Client: My target is the phosphocarrier protein HPr from Lachnospiraceae. The site is a mostly helical surface, and the binder is a nanobody.

Target sequence: MVSKKIVINNDLGIHLRPAGKLADAGMHYSCSIYLARNGKRVNGKSLLSILSLGIKKGYEVEIQCDGKDEQEALDAFVKILEDNG

Starting nanobody: QVQLQESGGGLVQAGGSLRLSCAASGQTSSIKAMGWFRQAPGKEREFVALIILREGLTYYADSVQGRFTISRDNAETTVYLQMNSLKPEDTAVYYCAASTSLAALYPEDYDYWGQGTQVTVSS

Co-folded model of the target and the binder:
């Protein structure tokens, strides 16, 4: 398992567009992918689950990837969040 | 390839209602989102409403929230825009659009577009 914490800088947080990019990207990886904040952990491949976290600007979110392609998945999610937030 | 056909546009008095339809044909199984955009003369094409087909999630521009409702036909890839309490500022050409991506908010996120249908709201 690999993980990384990121502070979200996008004024709108993880809204529909970045959440859609995460869910789309997550479908390319076989590993489990989770987003976590304040003890709540959701499926990072599910658009509805990602949106349910309600991540806003300034929030710290943790990306957790566990499986065969875990590092590649982590890198992809980090890039999406840094490019969009 | 996907083809989109809008219908239901027309002239309506302020305060009135119209229902737009958009039928998708072709390789529709790849479509993840459908939406409506509009363009008034001299302005950029702007977002109106979208629906994420699998999840049934709907999103609206602030200017139409509470007045417009996007919906879909469960049996076919057809979406509708119910427009209530119409105002003259809603006058525009309305375009249906379809995306193969869940990141489907801006015009550049949409892969397929209809030809547009005119909606004119008189005062």
């Amino acid at each position: 398992m690999v993980s990384k914490k990121i502070v979200i800088n996008n004024d709108l947080g993880i809204h529909l567009r970045p959440a859609g990019k995460l869910a789309d990207a997550g479908m390319h990886y076989s590993c489990s992918i989770y987003l976590a904040r304040n003890g709540k952990r959701v499926n990072g491949k599910s658009l509805l689950s990602i949106l349910s976290l309600g991540i806003k600007k300034g929030y710290e979110v943790e990306i957790q990837c566990d499986g065969k392609d875990e590092q590649e998945a982590l890198d992809a999610f980090v890039k999406i969040l840094e490019d969009n937030g | 390839q996907v083809q989109l056909q809008e219908s239901g546009g027309g002239l309506v008095q302020a305060g009135g209602s119209l229902r737009l339809s958009c039928a998708a044909s072709g390789q529709t199984s790849s479509i993840k989102a459908m939406g409506w955009f509009r363009q008034a003369p001299g302005k950029e094409r702007e977002f109106v409403a979208l629906i994420i087909l699998r999840e049934g999630l709907t999103y609206y521009a602030d200017s139409v929230q509470g007045r417009f409702t996007i919906s879909r036909d469960n049996a076919e890839t057809t979406v509708y825009l119910q427009m209530n309490s119409l105002k003259p500022e809603d006058t525009a050409v309305y375009y249906c659009a379809a995306s193969t991506s869940l990141a489907a908010l801006y015009p550049e996120d949409y892969d397929y577009w209809g030809q547009g249908t005119q909606v004119t709201v008189s005062s």

How do they meet?

Consultant: Every structure and binding effect here is computed, not measured. Numbering runs sequentially along each chain, without an antibody scheme. In the binder's CDR2, Leu50 and Tyr59 rest on target Leu16, Ile52 on target Leu47, and Glu55 and Leu57 on target Leu48. Lys32 in CDR1 forms a salt bridge with target Asp24, while CDR3 covers the target from Arg17 to Asp24.

Client: The first binder mutation is Tyr59 to Arg, replacing the ring on target Leu16. What happens?

Consultant: This variant is predicted to bind more tightly and becomes the incumbent, the design that subsequent mutations build on and are compared with. Arg59 only grazes target Leu16 and Leu51, so its contacts don't explain the gain.

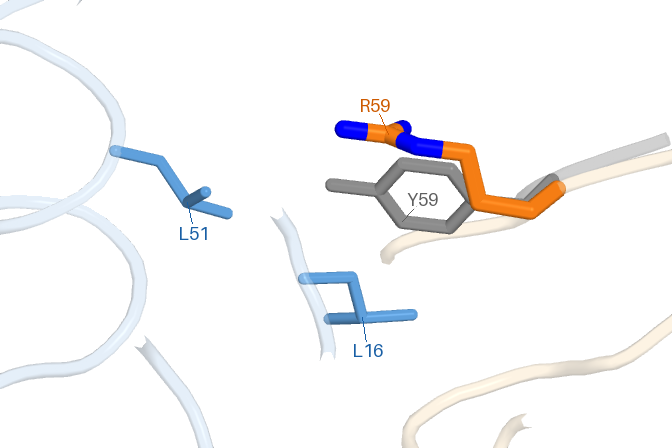
Tyr59 to Arg, with the old side chain gray, the new one orange, and target Leu16 and Leu51 blue. In every panel, a dashed line is a polar contact in that particular model; the text goes by what most predictions agree on, which may be fewer bonds.

Client: Glu55 lies against target Leu48. What about Glu55 to Met?

Consultant: That is much less likely to bind, by the model, and no reliable pose emerges. Methionine ordinarily suits a leucine neighbour, so glutamate may supply something beyond packing.

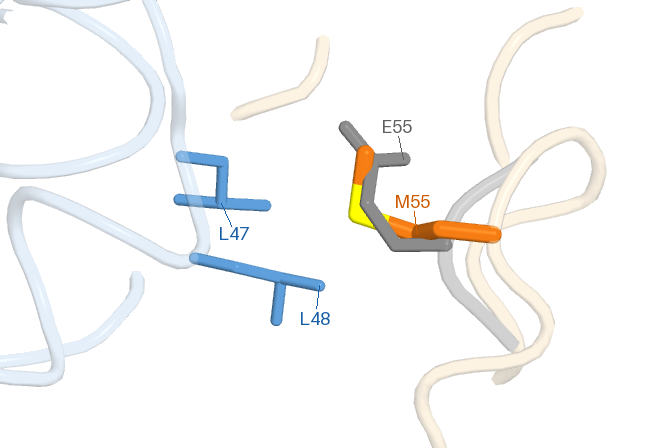
Glu55 to Met beside target Leu47 and Leu48.

Client: And Ser101 to Thr, where serine hydrogen-bonds to target Asp24?

Consultant: It is predicted to destabilize the complex greatly. Thr101 hardly reaches that aspartate, and binder Ala103 loses contact with target Gly20. The added methyl group may keep the hydroxyl from lining up.

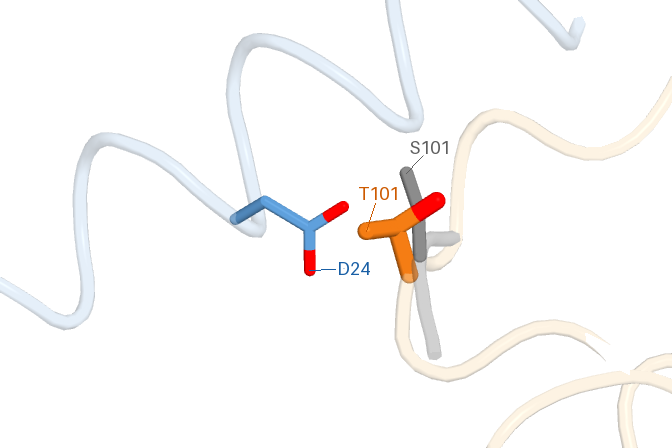
Ser101 to Thr beside target Asp24.

Client: Back at the contact with target Leu48, how does Glu55 to Arg fare?

Consultant: The variant is expected to be a far weaker binder. Its placement is uncertain, but the reversed charge or longer side chain could be responsible.

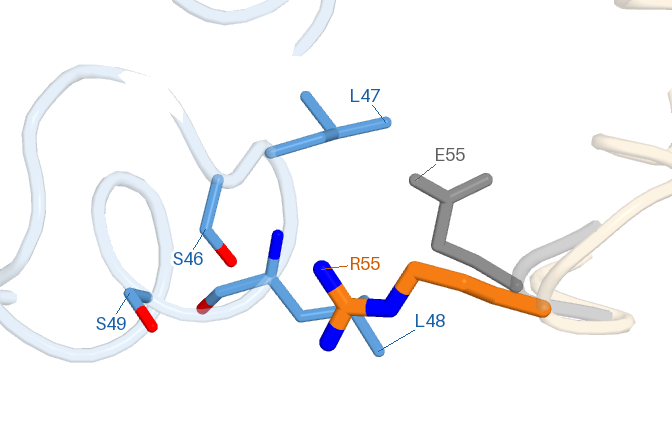
Glu55 to Arg, overlaid on the earlier design's pose, with target Ser46, Leu47, Leu48 and Ser49.

Client: Suppose we combine Arg59 to Tyr with Leu105 to Gln. Arg59 skims target Leu16 and Leu51, and Leu105 in CDR3 leans on target Arg17.

Consultant: This variant is predicted to bind more weakly. Tyr59 returns to target Leu16 and Gln105 still meets target Arg17, but binder Ala103 leaves target Gly20. Undoing the earlier gain plausibly contributes, though the two effects aren't separated here.

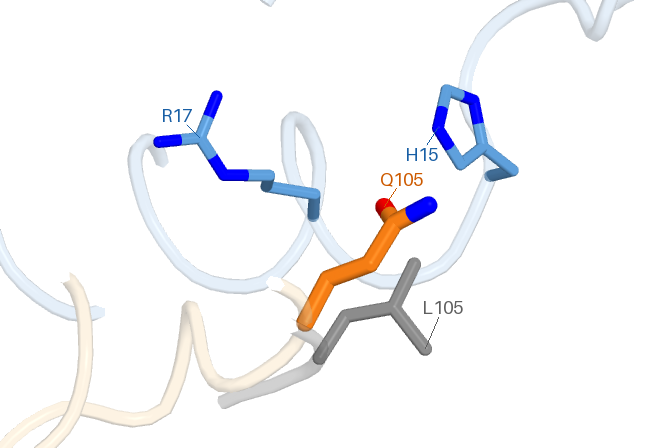
Leu105 to Gln near target His15 and Arg17.

Client: What about Ser101 to Asn with Tyr106 to Asp? The serine bonds to target Asp24, and the tyrosine lies against target Arg17.

Consultant: By the model, binding is far less likely, with no dependable pose. Aspartate could in principle pair with arginine, but it lacks the ring's broad surface. Either that loss or the disturbed serine site might be the cause.

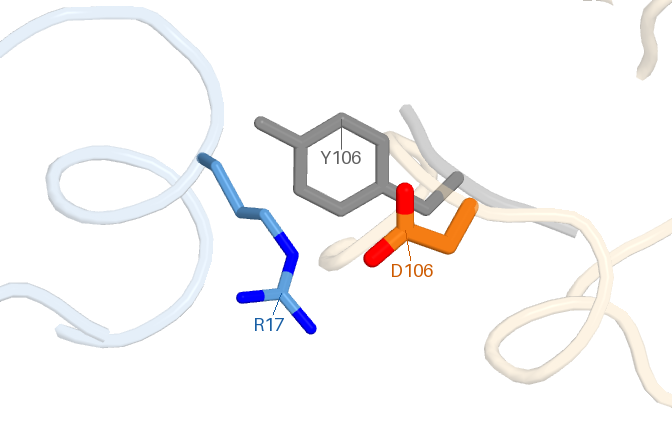
Tyr106 to Asp, overlaid on the earlier design's pose, with target Arg17.

Client: Glu55 to Gln keeps the shape of the residue on target Leu48 and removes its charge. What follows?

Consultant: Much weaker binding is predicted, although Gln55 still touches that leucine. This suggests the negative charge matters, even with no salt bridge to the target in evidence.

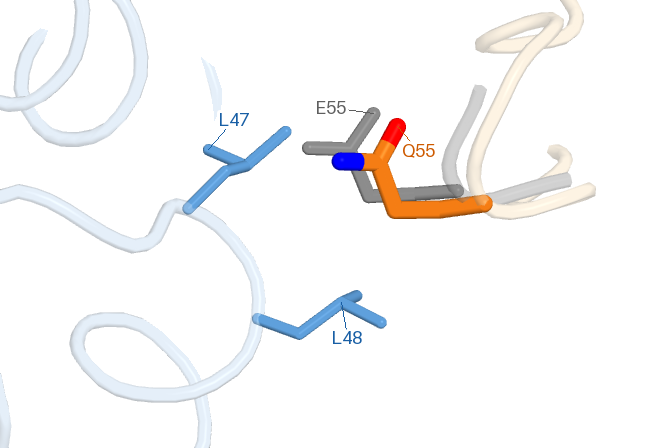
Glu55 to Gln next to target Leu47 and Leu48.

Client: Take Leu57 to Phe with Asp109 to Glu. Leu57 contacts target Leu48, and Asp109 forms a salt bridge with target Arg17.

Consultant: The model makes this variant much less likely to bind and cannot place it with confidence. Both mutations keep the general chemistry but add size, so crowding at either position is possible.

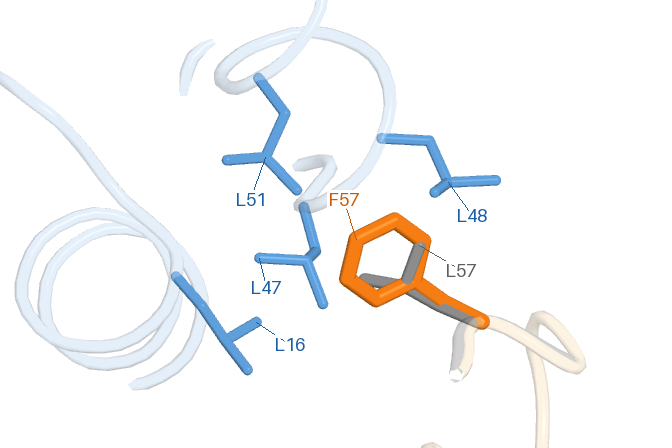
Leu57 to Phe, overlaid on the earlier design's pose, with target Leu16, Leu47, Leu48 and Leu51.

Client: And Glu55 to Ile, putting a branched hydrophobic residue where glutamate meets target Leu48?

Consultant: It is expected to be a weaker binder. Ile55 keeps that contact, while binder Leu102 loses target Leu47. The penalty is smaller than with Met, Arg or Gln, but all four remove the carboxylate, their likeliest shared problem.

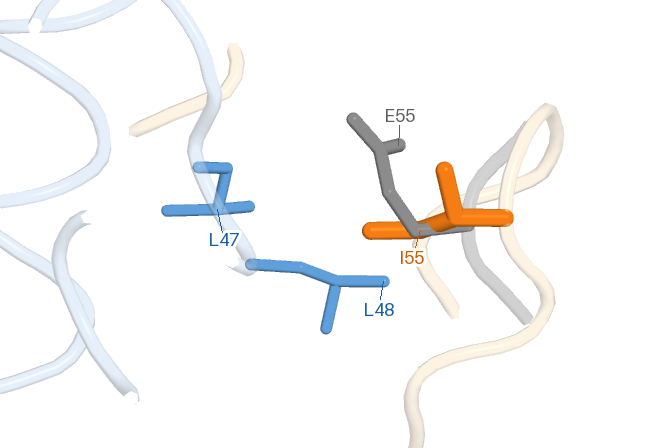
Glu55 to Ile alongside target Leu47 and Leu48.

Client: What of Leu105 to Glu with Asp111 to Asn? Leu105 rests on target Arg17, while Asp111 has no lasting target contact.

Consultant: Together they are predicted to stabilize the complex, and both join Arg59 in the incumbent. Glu105 stays against target Arg17 and adds hydrogen bonds to that residue's backbone and to target His15. Asn111 makes no persistent contact. A carboxylate accepts hydrogen bonds that leucine cannot, which may explain the gain, but neither mutation is tested alone.

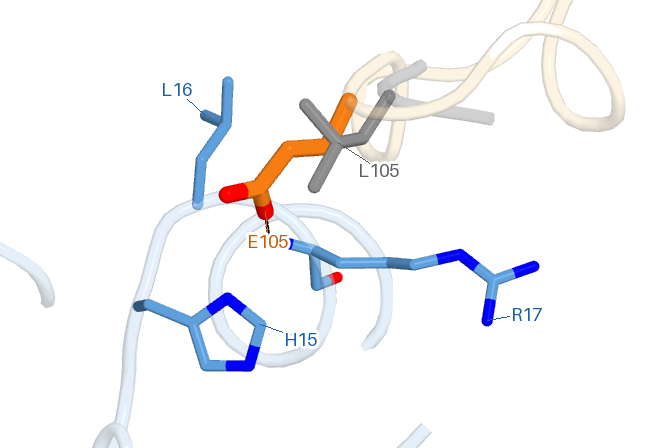
Leu105 to Glu with target His15, Leu16 and Arg17.

Client: Pro107 in CDR3 has no regular contact with the target. What does Pro107 to Leu do?

Consultant: The variant is expected to be a stronger binder and becomes the incumbent. Leu107 doesn't settle on the target either, but binder Glu105 and Tyr106 now pack against target His15, and Glu105 gains a hydrogen bond to the backbone of target Leu16. Removing proline's backbone constraint probably lets its neighbours sit closer.

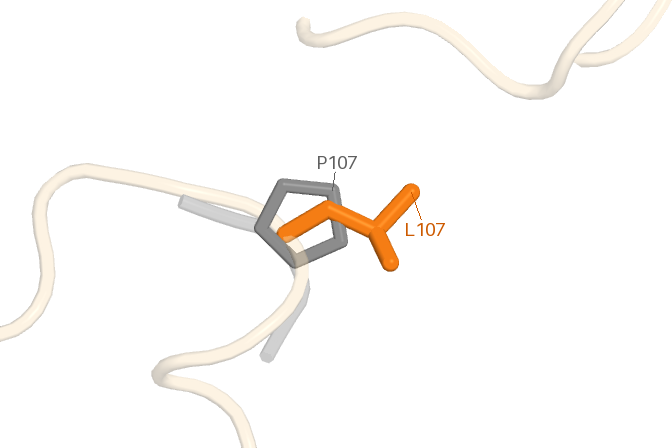
Pro107 to Leu, with no target residue near enough to show.

Client: Consider Ser101 to Asn with Leu102 to Tyr. Both old residues hydrogen-bond to target Asp24, Leu102 through its backbone. Leu102 also nestles against target Gly20, Ala23, Asp24 and Leu47.

Consultant: The pair is predicted to destabilize the complex severely. Tyr102 keeps leucine's contacts, but Asn101 touches the aspartate without bonding to it. Binder Ala103 loses target Arg17, Gly20 and Lys21, although binder Glu108 gains a salt bridge to that arginine. The larger residues may lift part of the loop off the helix.

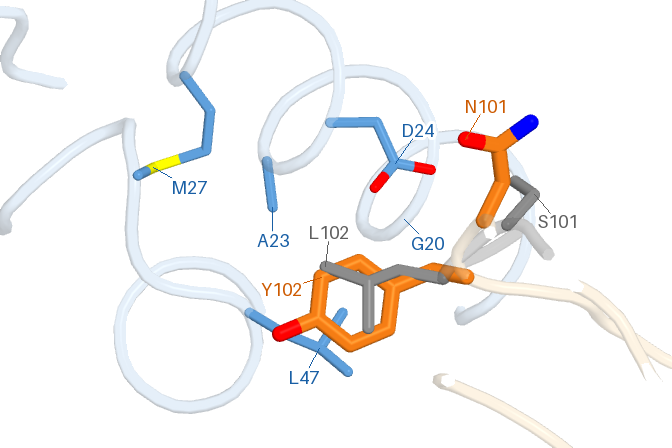
Leu102 to Tyr and Ser101 to Asn with target Gly20, Ala23, Asp24, Met27 and Leu47.

Client: What about Ser101 to Asn alone, at that hydrogen bond to target Asp24?

Consultant: It is predicted to bind much more weakly. Asn101 scarcely meets the aspartate. Binder Ala103 gains a backbone hydrogen bond there but loses target Arg17, and binder Glu105 loses target His15. Taken with threonine, this suggests the position needs a hydroxyl with minimal bulk.

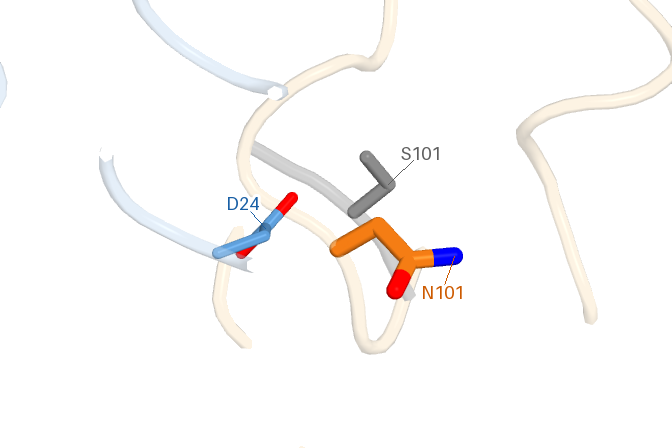
Ser101 to Asn beside target Asp24.

Client: And Arg59 to Tyr by itself, given arginine's faint contact with target Leu16 and Leu51?

Consultant: A far weaker binder is expected. Binder Tyr59 and Ile52 both reach target Leu16, and binder Glu108 pairs with target Arg17. However, binder Leu102 loses target Ala23, while Glu105 loses its packing on target His15 and its bond to the backbone of target Leu16. Tyrosine may shift the binder at CDR3's expense.

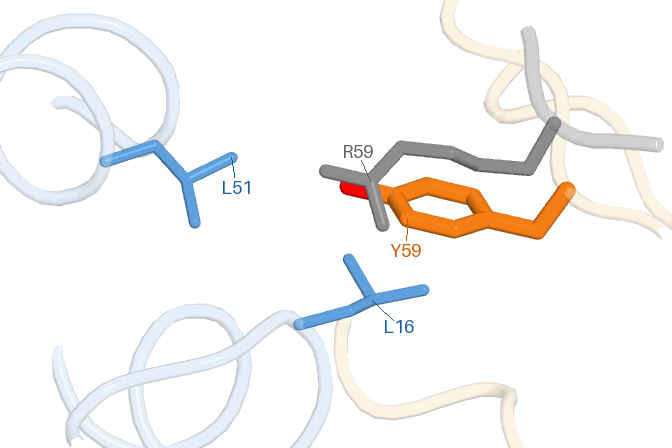
Arg59 to Tyr near target Leu16 and Leu51.

Client: How about Leu102 to His, where leucine covers target Gly20, Ala23, Asp24 and Leu47?

Consultant: The prediction is weaker binding. His102 keeps the backbone bond to target Asp24 and adds another hydrogen bond to it, but packs only against target Gly20 and Leu47. Binder Lys32 loses its salt bridge, and binder Glu105 and Tyr106 stop packing against target His15. The new bond apparently cannot repay those losses.

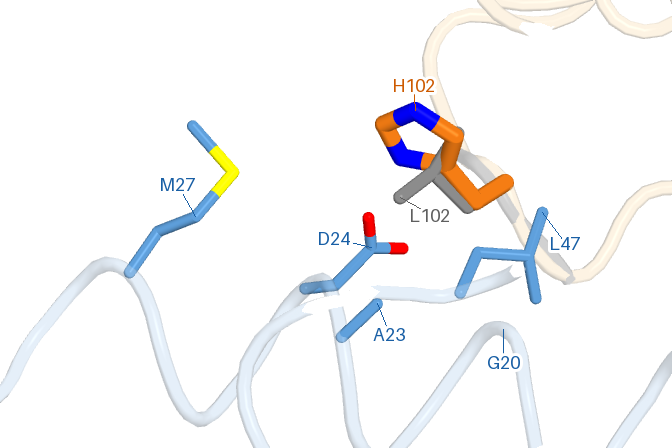
Leu102 to His among target Gly20, Ala23, Asp24, Met27 and Leu47.

Client: What happens with Glu55 to Trp plus Ala103 to Asn? Glu55 now touches target Leu47 and Leu48, and Ala103 sits on target Arg17, Gly20 and Lys21.

Consultant: Binding becomes much less likely, by the model, and no convincing arrangement appears. Losing glutamate fits the earlier pattern. Asparagine may also crowd the helix, but its share is unknown.

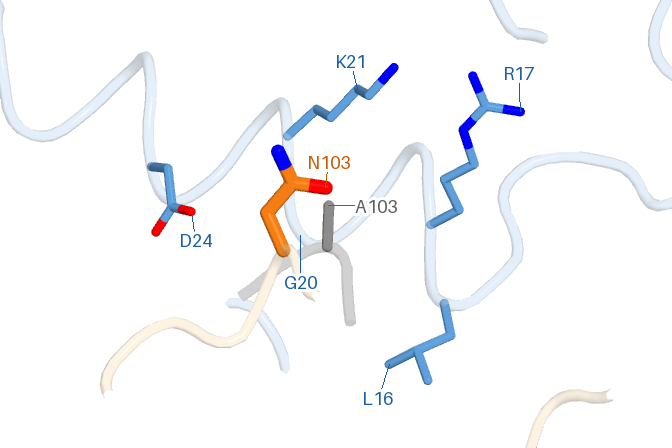
Ala103 to Asn with target Leu16, Arg17, Gly20, Lys21 and Asp24.

Client: And Leu102 to Trp with Asp109 to Glu? Leu102 spans target Gly20, Ala23, Asp24 and Leu47, while Asp109 packs and pairs with target Arg17.

Consultant: This variant is far less likely to bind, according to the model, so the incumbent stays. There is no trustworthy pose to inspect. Tryptophan may be too bulky, or the longer acid may misalign the salt bridge.

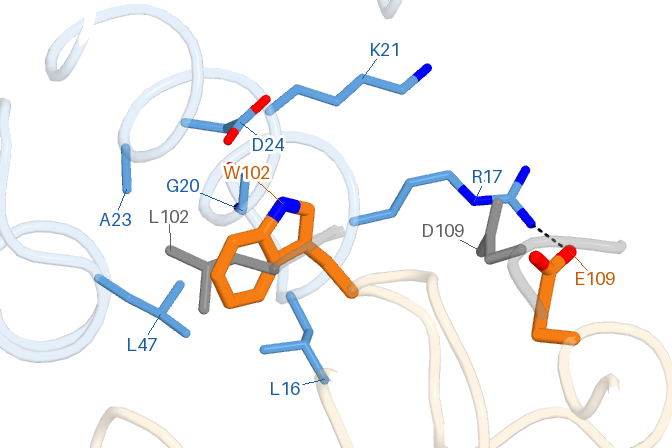
Leu102 to Trp and Asp109 to Glu with target Leu16, Arg17, Gly20, Lys21, Ala23, Asp24 and Leu47.

Client: Which design is best overall?

Consultant: The one carrying Tyr59 to Arg, Leu105 to Glu, Pro107 to Leu and Asp111 to Asn. It is predicted to bind much more tightly than the starting nanobody, and its interface is modelled with confidence.

Final sequence: QVQLQESGGGLVQAGGSLRLSCAASGQTSSIKAMGWFRQAPGKEREFVALIILREGLTRYADSVQGRFTISRDNAETTVYLQMNSLKPEDTAVYYCAASTSLAAEYLEDYNYWGQGTQVTVSS

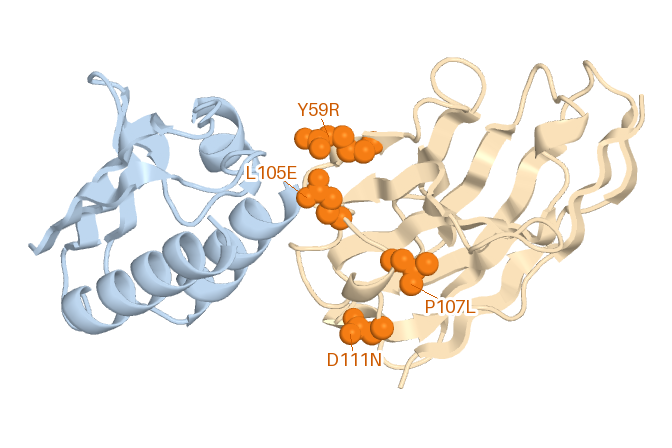
The final complex, with the target pale blue, the binder pale orange, and side chains that differ from the start as orange spheres.

Client: So what does this target want from a binder?

Consultant: The predictions favor a CDR3 that fits closely along the helix. Target Asp24 takes a salt bridge from CDR1's Lys32 and hydrogen bonds from the small Ser101 and the backbone of Leu102. Binder Leu102 and Ala103 supply compact nonpolar packing around target Gly20. Around target His15 and Arg17, the favored arrangement is a hydrogen-bonding acid at binder position 105, an aromatic ring at 106 and a salt-bridging aspartate at 109, with leucine preferred to proline at 107.

In CDR2, hydrophobic Leu50 and Ile52 cover target Leu16 and Leu47, yet the predictions favor charged residues nearby: glutamate at 55, and arginine over tyrosine at 59. They argue against removing the acid at 55, enlarging Ser101 or putting histidine at 102. Larger residues at 57, 102, 103 and 109, and aspartate at 106, also look risky, though that evidence comes from paired mutations.